The target was a CheY-like chemotaxis protein from Dichotomicrobium thermohalophilum, possibly a single domain of it. Its binding site combined helical and loop surfaces, with exposed hydrophobic side chains lying among charged ones.

Target sequence: MSKLAGRRILVAEDEYLIAMELRQEVEKTGAEILGPTASIDETLHLLRTAGSVDAALLDINLGGEMAYPVADALLERGIPIIFISGFGREGISDKYATAPLLDKPVVMQRLHACLDGVLGS

The starting design was a 64-residue minibinder: MPSLKEILEEPLTRAFIKILREIDREYAKVKRAGGDPEKEEALIELYRFYMRLYERMREIIEAL

Predicted complex (target, then binder):
């Protein structure tokens, strides 16, 4: 099993229990979590101040707003995005078409597969 | 012709999403009220129970 020790993974998710579960699962891999953040502004601030970010788990609907400003900032920096959505790819722009998507409720086996996929290349 | 998998998967997934969201909403209310360790632990347990149930449901449907 690959380990993600030394990797830094941003989590942007405004629902408390989902964020808690994501944090625990990322930490099980040995990776460092950045966040979890609950809003677009908080996430953009973290991106400006946190140093390196190896991948991001991004809820497309963050705090009741579509998280496109965060997705654009991640794309501009070349940071791999894994989207989290309760509505499939509906509302996700074609410029993010290659980013993996995890449907809610997030099955943790699929989370690990996605992390390995974006970080193992 | 929709398969049994197609008929069951979407409604069940929506039901689980609603249940999990309601549990999270209650957790948020407890946190906003200043926290309550016993209620927090109970809501975490309930959330995890429904997540395990959802995962099992997914396995069963995928076998159809």
């Amino acid at each position: 099993m690959s380990k993600l020790a030394g990797r830094r993974i941003l989590v942007a998710e405004d629902e408390y229990l989902i964020a808690m579960e994501l944090r625990q699962e990322v930490e099980k891999t040995g990776a460092e979590i950045l966040g979890p953040t609950a809003s677009i502004d908080e996430t953009l601030h973290l991106l400006r101040t946190a140093g390196s970010v190896d991948a991001a788990l991004l809820d497309i609907n963050l705090g009741g707003e579509m998280a496109y400003p965060v997705a654009d900032a991640l794309l501009e920096r070349g940071i791999p995005i894994i989207f989290i959505s309760g509505f499939g790819r509906e509302g996700i722009s074609d410029k993010y078409a290659t980013a993996p998507l995890l449907d809610k409720p997030v099955v943790m086996q699929r989370l690990h597969a996605c992390l390995d996929g974006v970080l193992g290349s | 012709m929709p398969s049994l998998k197609e008929i069951l998967e979407e409604p069940l997934t929506r039901a689980f999403i609603k249940i999990l969201r309601e549990i999270d909403r209650e957790y948020a209310k407890v946190k906003r009220a200043g926290g309550d360790p016993e209620k927090e632990e109970a809501l975490i347990e309930l959330y995890r129970f429904y997540m395990r149930l959802y995962e099992r449901m997914r396995e069963i449907i995928e076998a159809l």

One part of the site ran from target E15 to Q24, and the other covered the K104 to V107 loop and the helical M108 and R110. The binder faced them with helices 1 and 2. Nothing was measured in the lab: all structures were computed, and each effect was judged from the modelled interface. Every round's substitutions were made on the reference, the best design so far, and compared with it.

Round 1 tried T13N+I17E on helix 1. Binder I17 had packed against target K104 and P105, which T13 only grazed. Predicted affinity increased, and this became the reference. E17 kept the same packing, N13 brushed P105, and binder D24 gained a hydrogen bond to the backbone of target I18. Glutamate may suit the neighborhood of a lysine, but no salt bridge appeared, and neither substitution was tested alone.

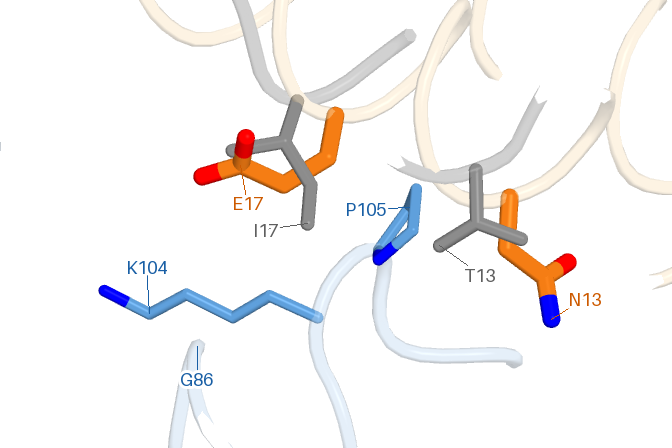
I17E and T13N near target G86, K104 and P105, with old side chains in gray, new ones in orange and target residues in blue. These views use one predicted model apiece and draw its polar contacts as dashes; the text counts only contacts that most of the models share.

Round 2 was D24N+E55Y. Binder D24 had packed on target E15, Y16 and L17, close to the like charge of E15, and hydrogen-bonded to the backbone of Y16, L17 and I18. E55, on helix 2, had lightly touched target V107 and M108. The pair caused a large decrease in predicted affinity. Y55 packed on V107 and bonded to the backbone of V106 and M108, but N24 kept only its backbone bond to L17, and binder R48 lost its salt bridge to target E21. A carboxylate is well suited to backbone NH groups at the start of a helix, which may have mattered more than relieving the repulsion.

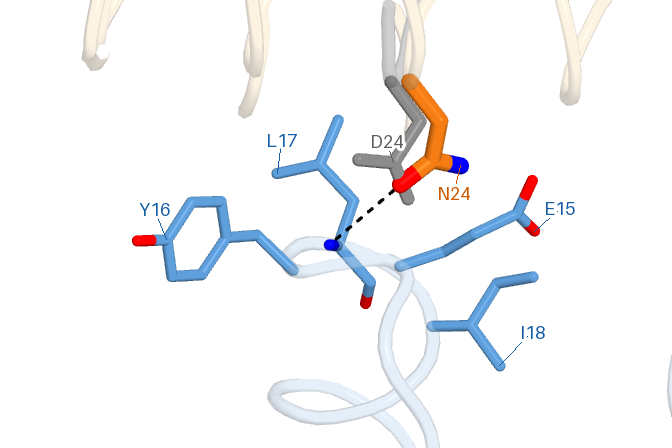
D24N beside target E15, Y16, L17 and I18.

Round 3 combined F16W+E17F+R58Y. Binder F16 had skimmed target P105, E17 had rested on K104 and P105, and R58 had sat near the like-charged target R110. Predicted affinity decreased. F17 extended its packing to target G86, while W16 and Y58 made only glancing contact. The contacts did not explain the loss.

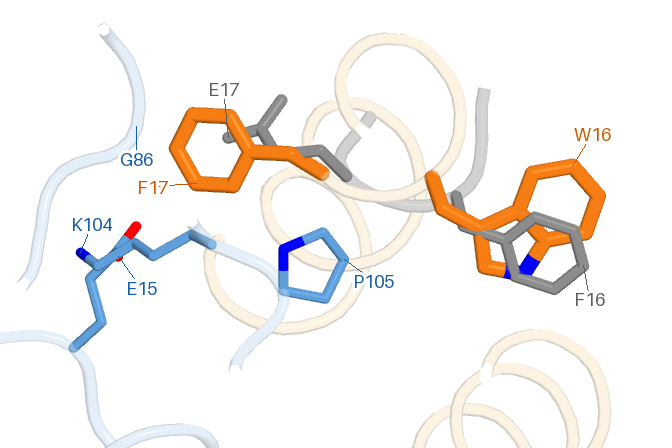
E17F and F16W with target E15, G86, K104 and P105.

In round 4 came D24S+L43A+M51F. Besides the backbone-binding D24, this replaced binder L43, which grazed target L17, and M51, which grazed P105 and V106. Predicted affinity decreased sharply. F51 packed on target V106 and M108 and A43 still brushed L17, but S24 lacked the bond to I18, and the binder lost its packing on target M20. Serine's shorter reach may have loosened the hold on this helix, though the other substitutions could share the blame.

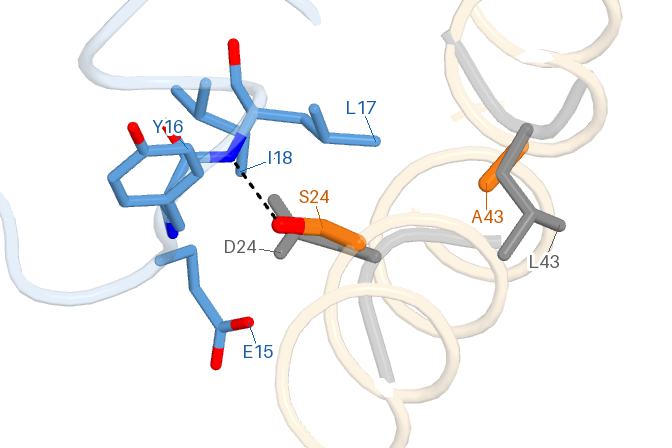
D24S and L43A near target E15, Y16, L17 and I18.

Round 5 tested R56D, at a helix 2 position with no lasting target contact. Predicted affinity was essentially unchanged, and the reference stayed. D56 made no contact either, which probably explained why reversing the charge mattered so little.

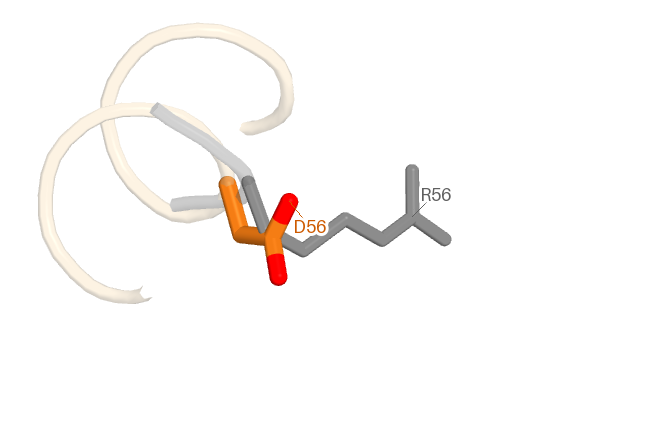
R56D, with no target residue close enough to draw.

L53E, in round 6, replaced a binder leucine that had no consistent contact with the target. Predicted affinity held about level. E53 also stayed clear of the interface, and although binder M51 settled onto target P105, the substitution was not kept.

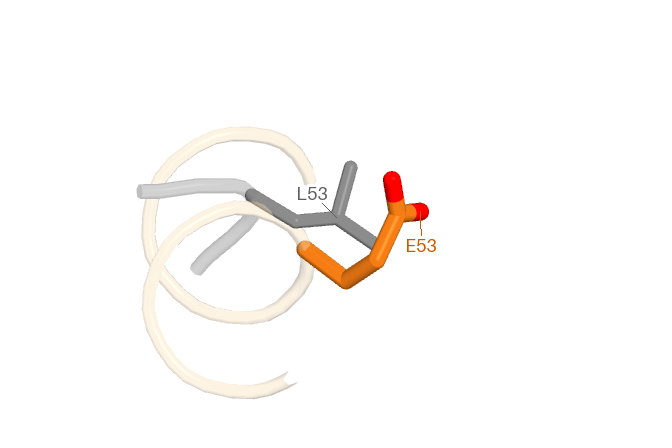
L53E, with no target residue within drawing range.

Round 7 introduced F16L+E17Q+Y27R. Binder F16 and E17 had lain by target P105, with E17 also on K104, while Y27 had packed against target Y16 and L17. There was a steep decrease in predicted affinity. No reliable binding arrangement emerged, so new contacts could not be read. Trading an aromatic ring for a charge over a hydrophobic patch was one plausible cause.

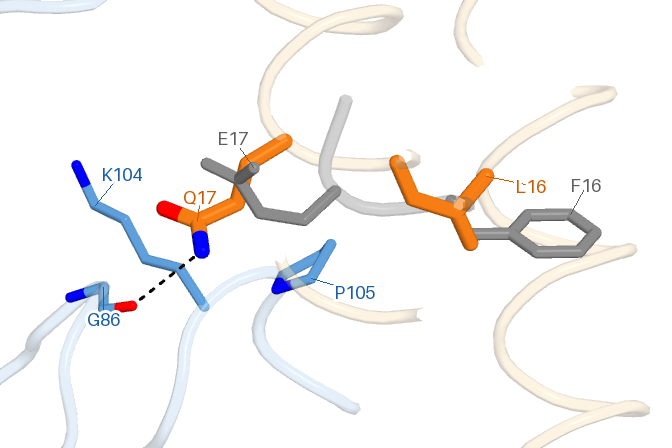
E17Q and F16L alongside target G86, K104 and P105.

Round 8 made the single substitution R48E. This helix 2 arginine had packed on target E21, formed a salt bridge with it and hydrogen-bonded to Q24. Predicted affinity decreased. E48 held no stable contact with the target, probably because a short acid could neither pair with E21 nor replace the arginine's reach.

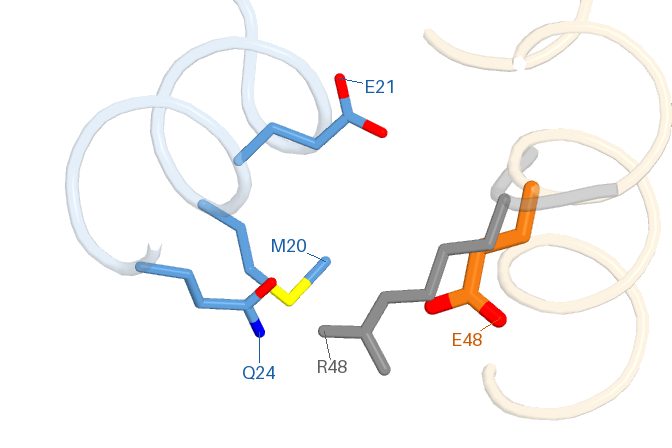
R48E facing target M20, E21 and Q24.

Round 9 tried M51R, where the binder's methionine had only brushed target P105 and V106. The result was an increase in predicted affinity, and M51R joined the reference. R51 packed on target E21 and M108 and formed a salt bridge with E21. Arginine's long hydrocarbon stem and charged tip seemed to suit a spot between hydrophobic and acidic neighbors.

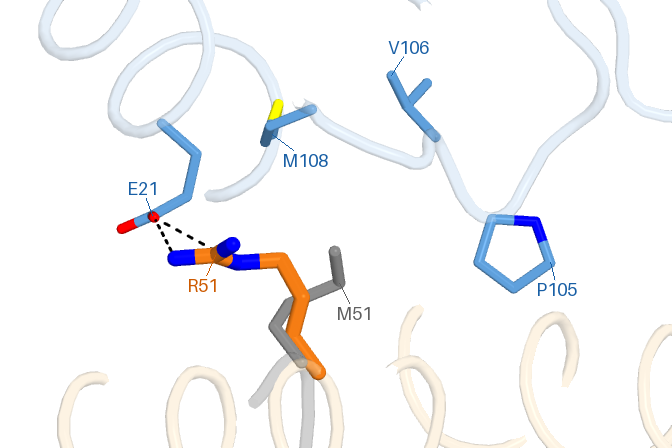
M51R among target E21, P105, V106 and M108.

Round 10 was K29R, at a helix 1 lysine without a persistent target contact. Predicted affinity barely moved. R29 likewise found no partner and was not carried forward.

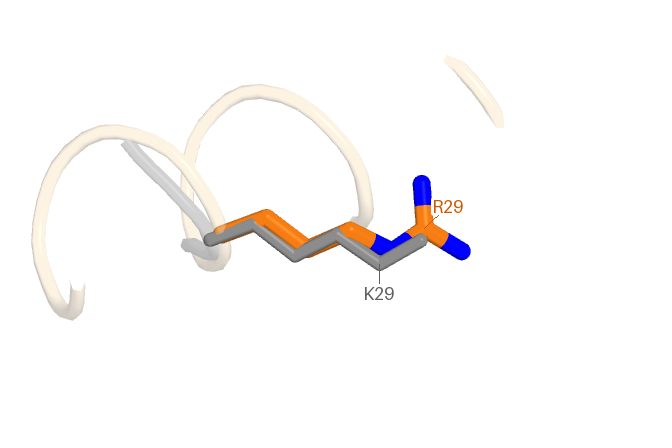
K29R, with no target residue near enough to show.

Round 11 brought A28I+R51E+Y54L. Binder A28 had packed on target Y16, R51 had engaged E21 and M108, and Y54 had rested on P105. Predicted affinity decreased heavily, and the model could not place the binder with confidence. An acid near target E21, crowding at Y16 and the loss of a ring over P105 were all possible causes, but could not be separated.

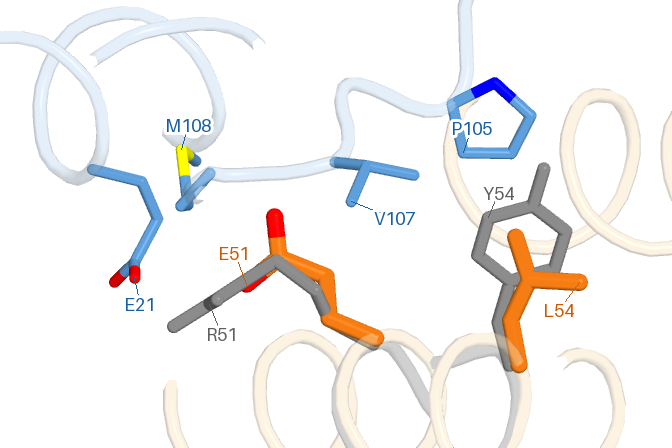
R51E and Y54L, laid onto the earlier design's pose, with target E21, P105, V107 and M108.

Round 12 changed two helix 2 tyrosines with Y47F+Y54K. Y47 had packed against target L17 and E21, and Y54 against P105. A large decrease in predicted affinity followed, again with no dependable model of the complex. Lysine may have been a poor partner for the proline, or the hydroxyl of Y47 may have been needed.

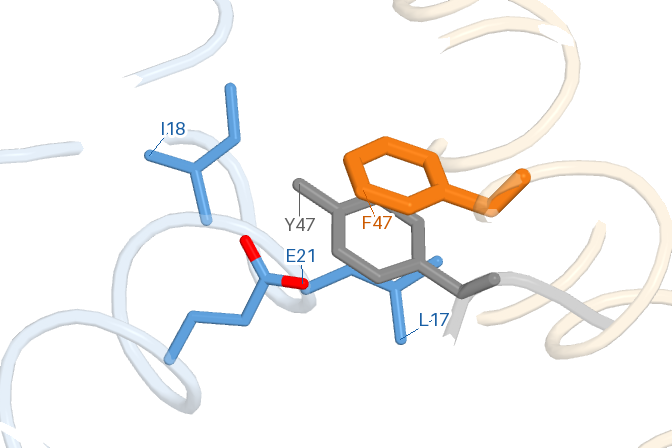
Y47F next to target L17, I18 and E21.

Round 13 tested R58H, the binder's arginine having no steady target contact in the current reference. Predicted affinity stayed about the same, so the reference stood. H58 packed on target V107 and binder E55 bonded to the backbone of M108, but R51 lost its salt bridge to target E21. The gains and the loss may have cancelled.

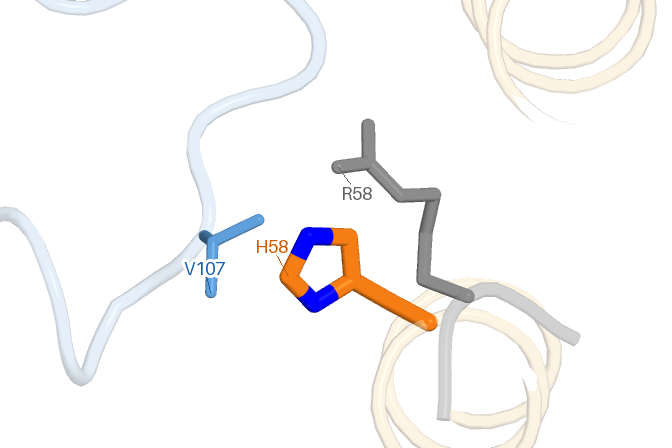
R58H beside target V107.

Round 14 combined Y54F+R58H+E59D. Binder Y54 had packed on target P105, while R58 and E59 had no lasting contacts. Predicted affinity increased, and all three entered the reference. F54 covered both P105 and V107, H58 packed on V107 and hydrogen-bonded to target R110, and D59 stayed out of contact. As in round 13, E55 gained the M108 backbone bond and R51 lost its salt bridge. Since R58H alone had been neutral, the gain seemed to need another substitution, plausibly the more hydrophobic F54, perhaps acting with H58.

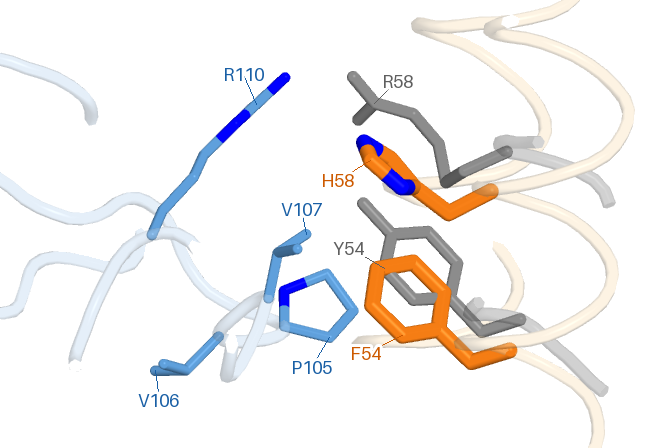
Y54F and R58H against target P105, V106, V107 and R110.

Round 15 tried F54W, enlarging the binder ring that lay on target P105 and V107. Predicted affinity decreased. W54 added packing on V106, but binder Y47 and E55 lost their hydrogen bonds to the backbone of target I18 and M108, respectively. The bulkier ring may have nudged helix 2 out of place.

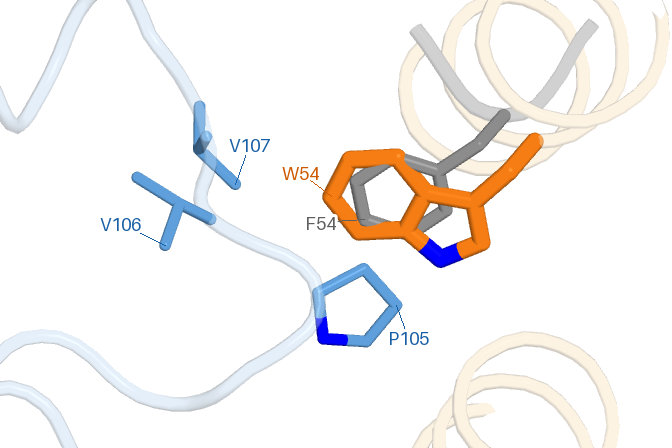
F54W over target P105, V106 and V107.

Round 16 was D24L+H58M+E62W. Binder D24 had bonded to the target backbone from Y16 to I18, H58 had contacted V107 and R110, and E62 had formed a salt bridge with R110. Predicted affinity decreased by a wide margin. L24 packed on target L17 and I18, M58 on V107, and W62 on Q109 and R110, but the polar bonds at these positions were gone. Binder A28 and K31 also left target Y16, and I44 left M20. Even with R51's salt bridge restored, hydrophobic contact apparently could not make up the difference.

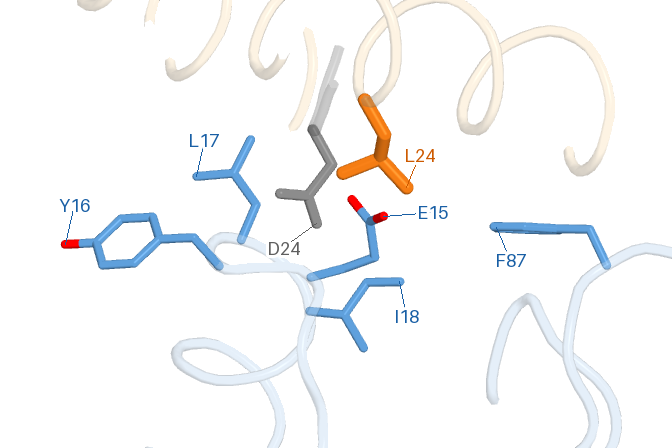
D24L with target E15, Y16, L17, I18 and F87.

The best design was the one from round 14, carrying T13N+I17E+M51R+Y54F+R58H+E59D. Its modelled interface was confident, and its predicted affinity was far above that of the start.

Final sequence: MPSLKEILEEPLNRAFEKILREIDREYAKVKRAGGDPEKEEALIELYRFYRRLFERMHDIIEAL

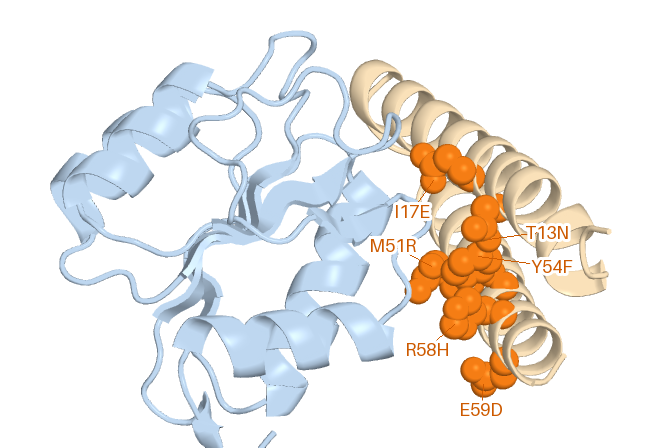
The whole final complex, with the target in pale blue, the binder in pale orange and side chains that differ from the start as orange spheres.

On helix 1, the predictions favored an aspartate at binder position 24, bonded to the target backbone from Y16 to I18 despite the nearby E15. Every variant replacing it fared far worse, though each carried other substitutions. Around it, binder Y27, A28 and K31 covered target Y16, while E17 and L20 met P105.

On helix 2, they favored arginine at 48, pairing with target E21 and Q24, and arginine at 51, which ended up bonded to the backbone of V106. Binder I44 and Y47 packed on target M20 and L17, respectively. Position 54 suited a medium-sized aromatic ring over P105 and V107, while E55 bonded to the M108 backbone and H58 and E62 offered polar partners to target R110.

The predictions argued against acids facing target E21, tryptophan at binder position 54, and trading polar bonds for hydrophobic bulk. Substitutions at binder positions 29, 53 and 56, away from the target, made little difference.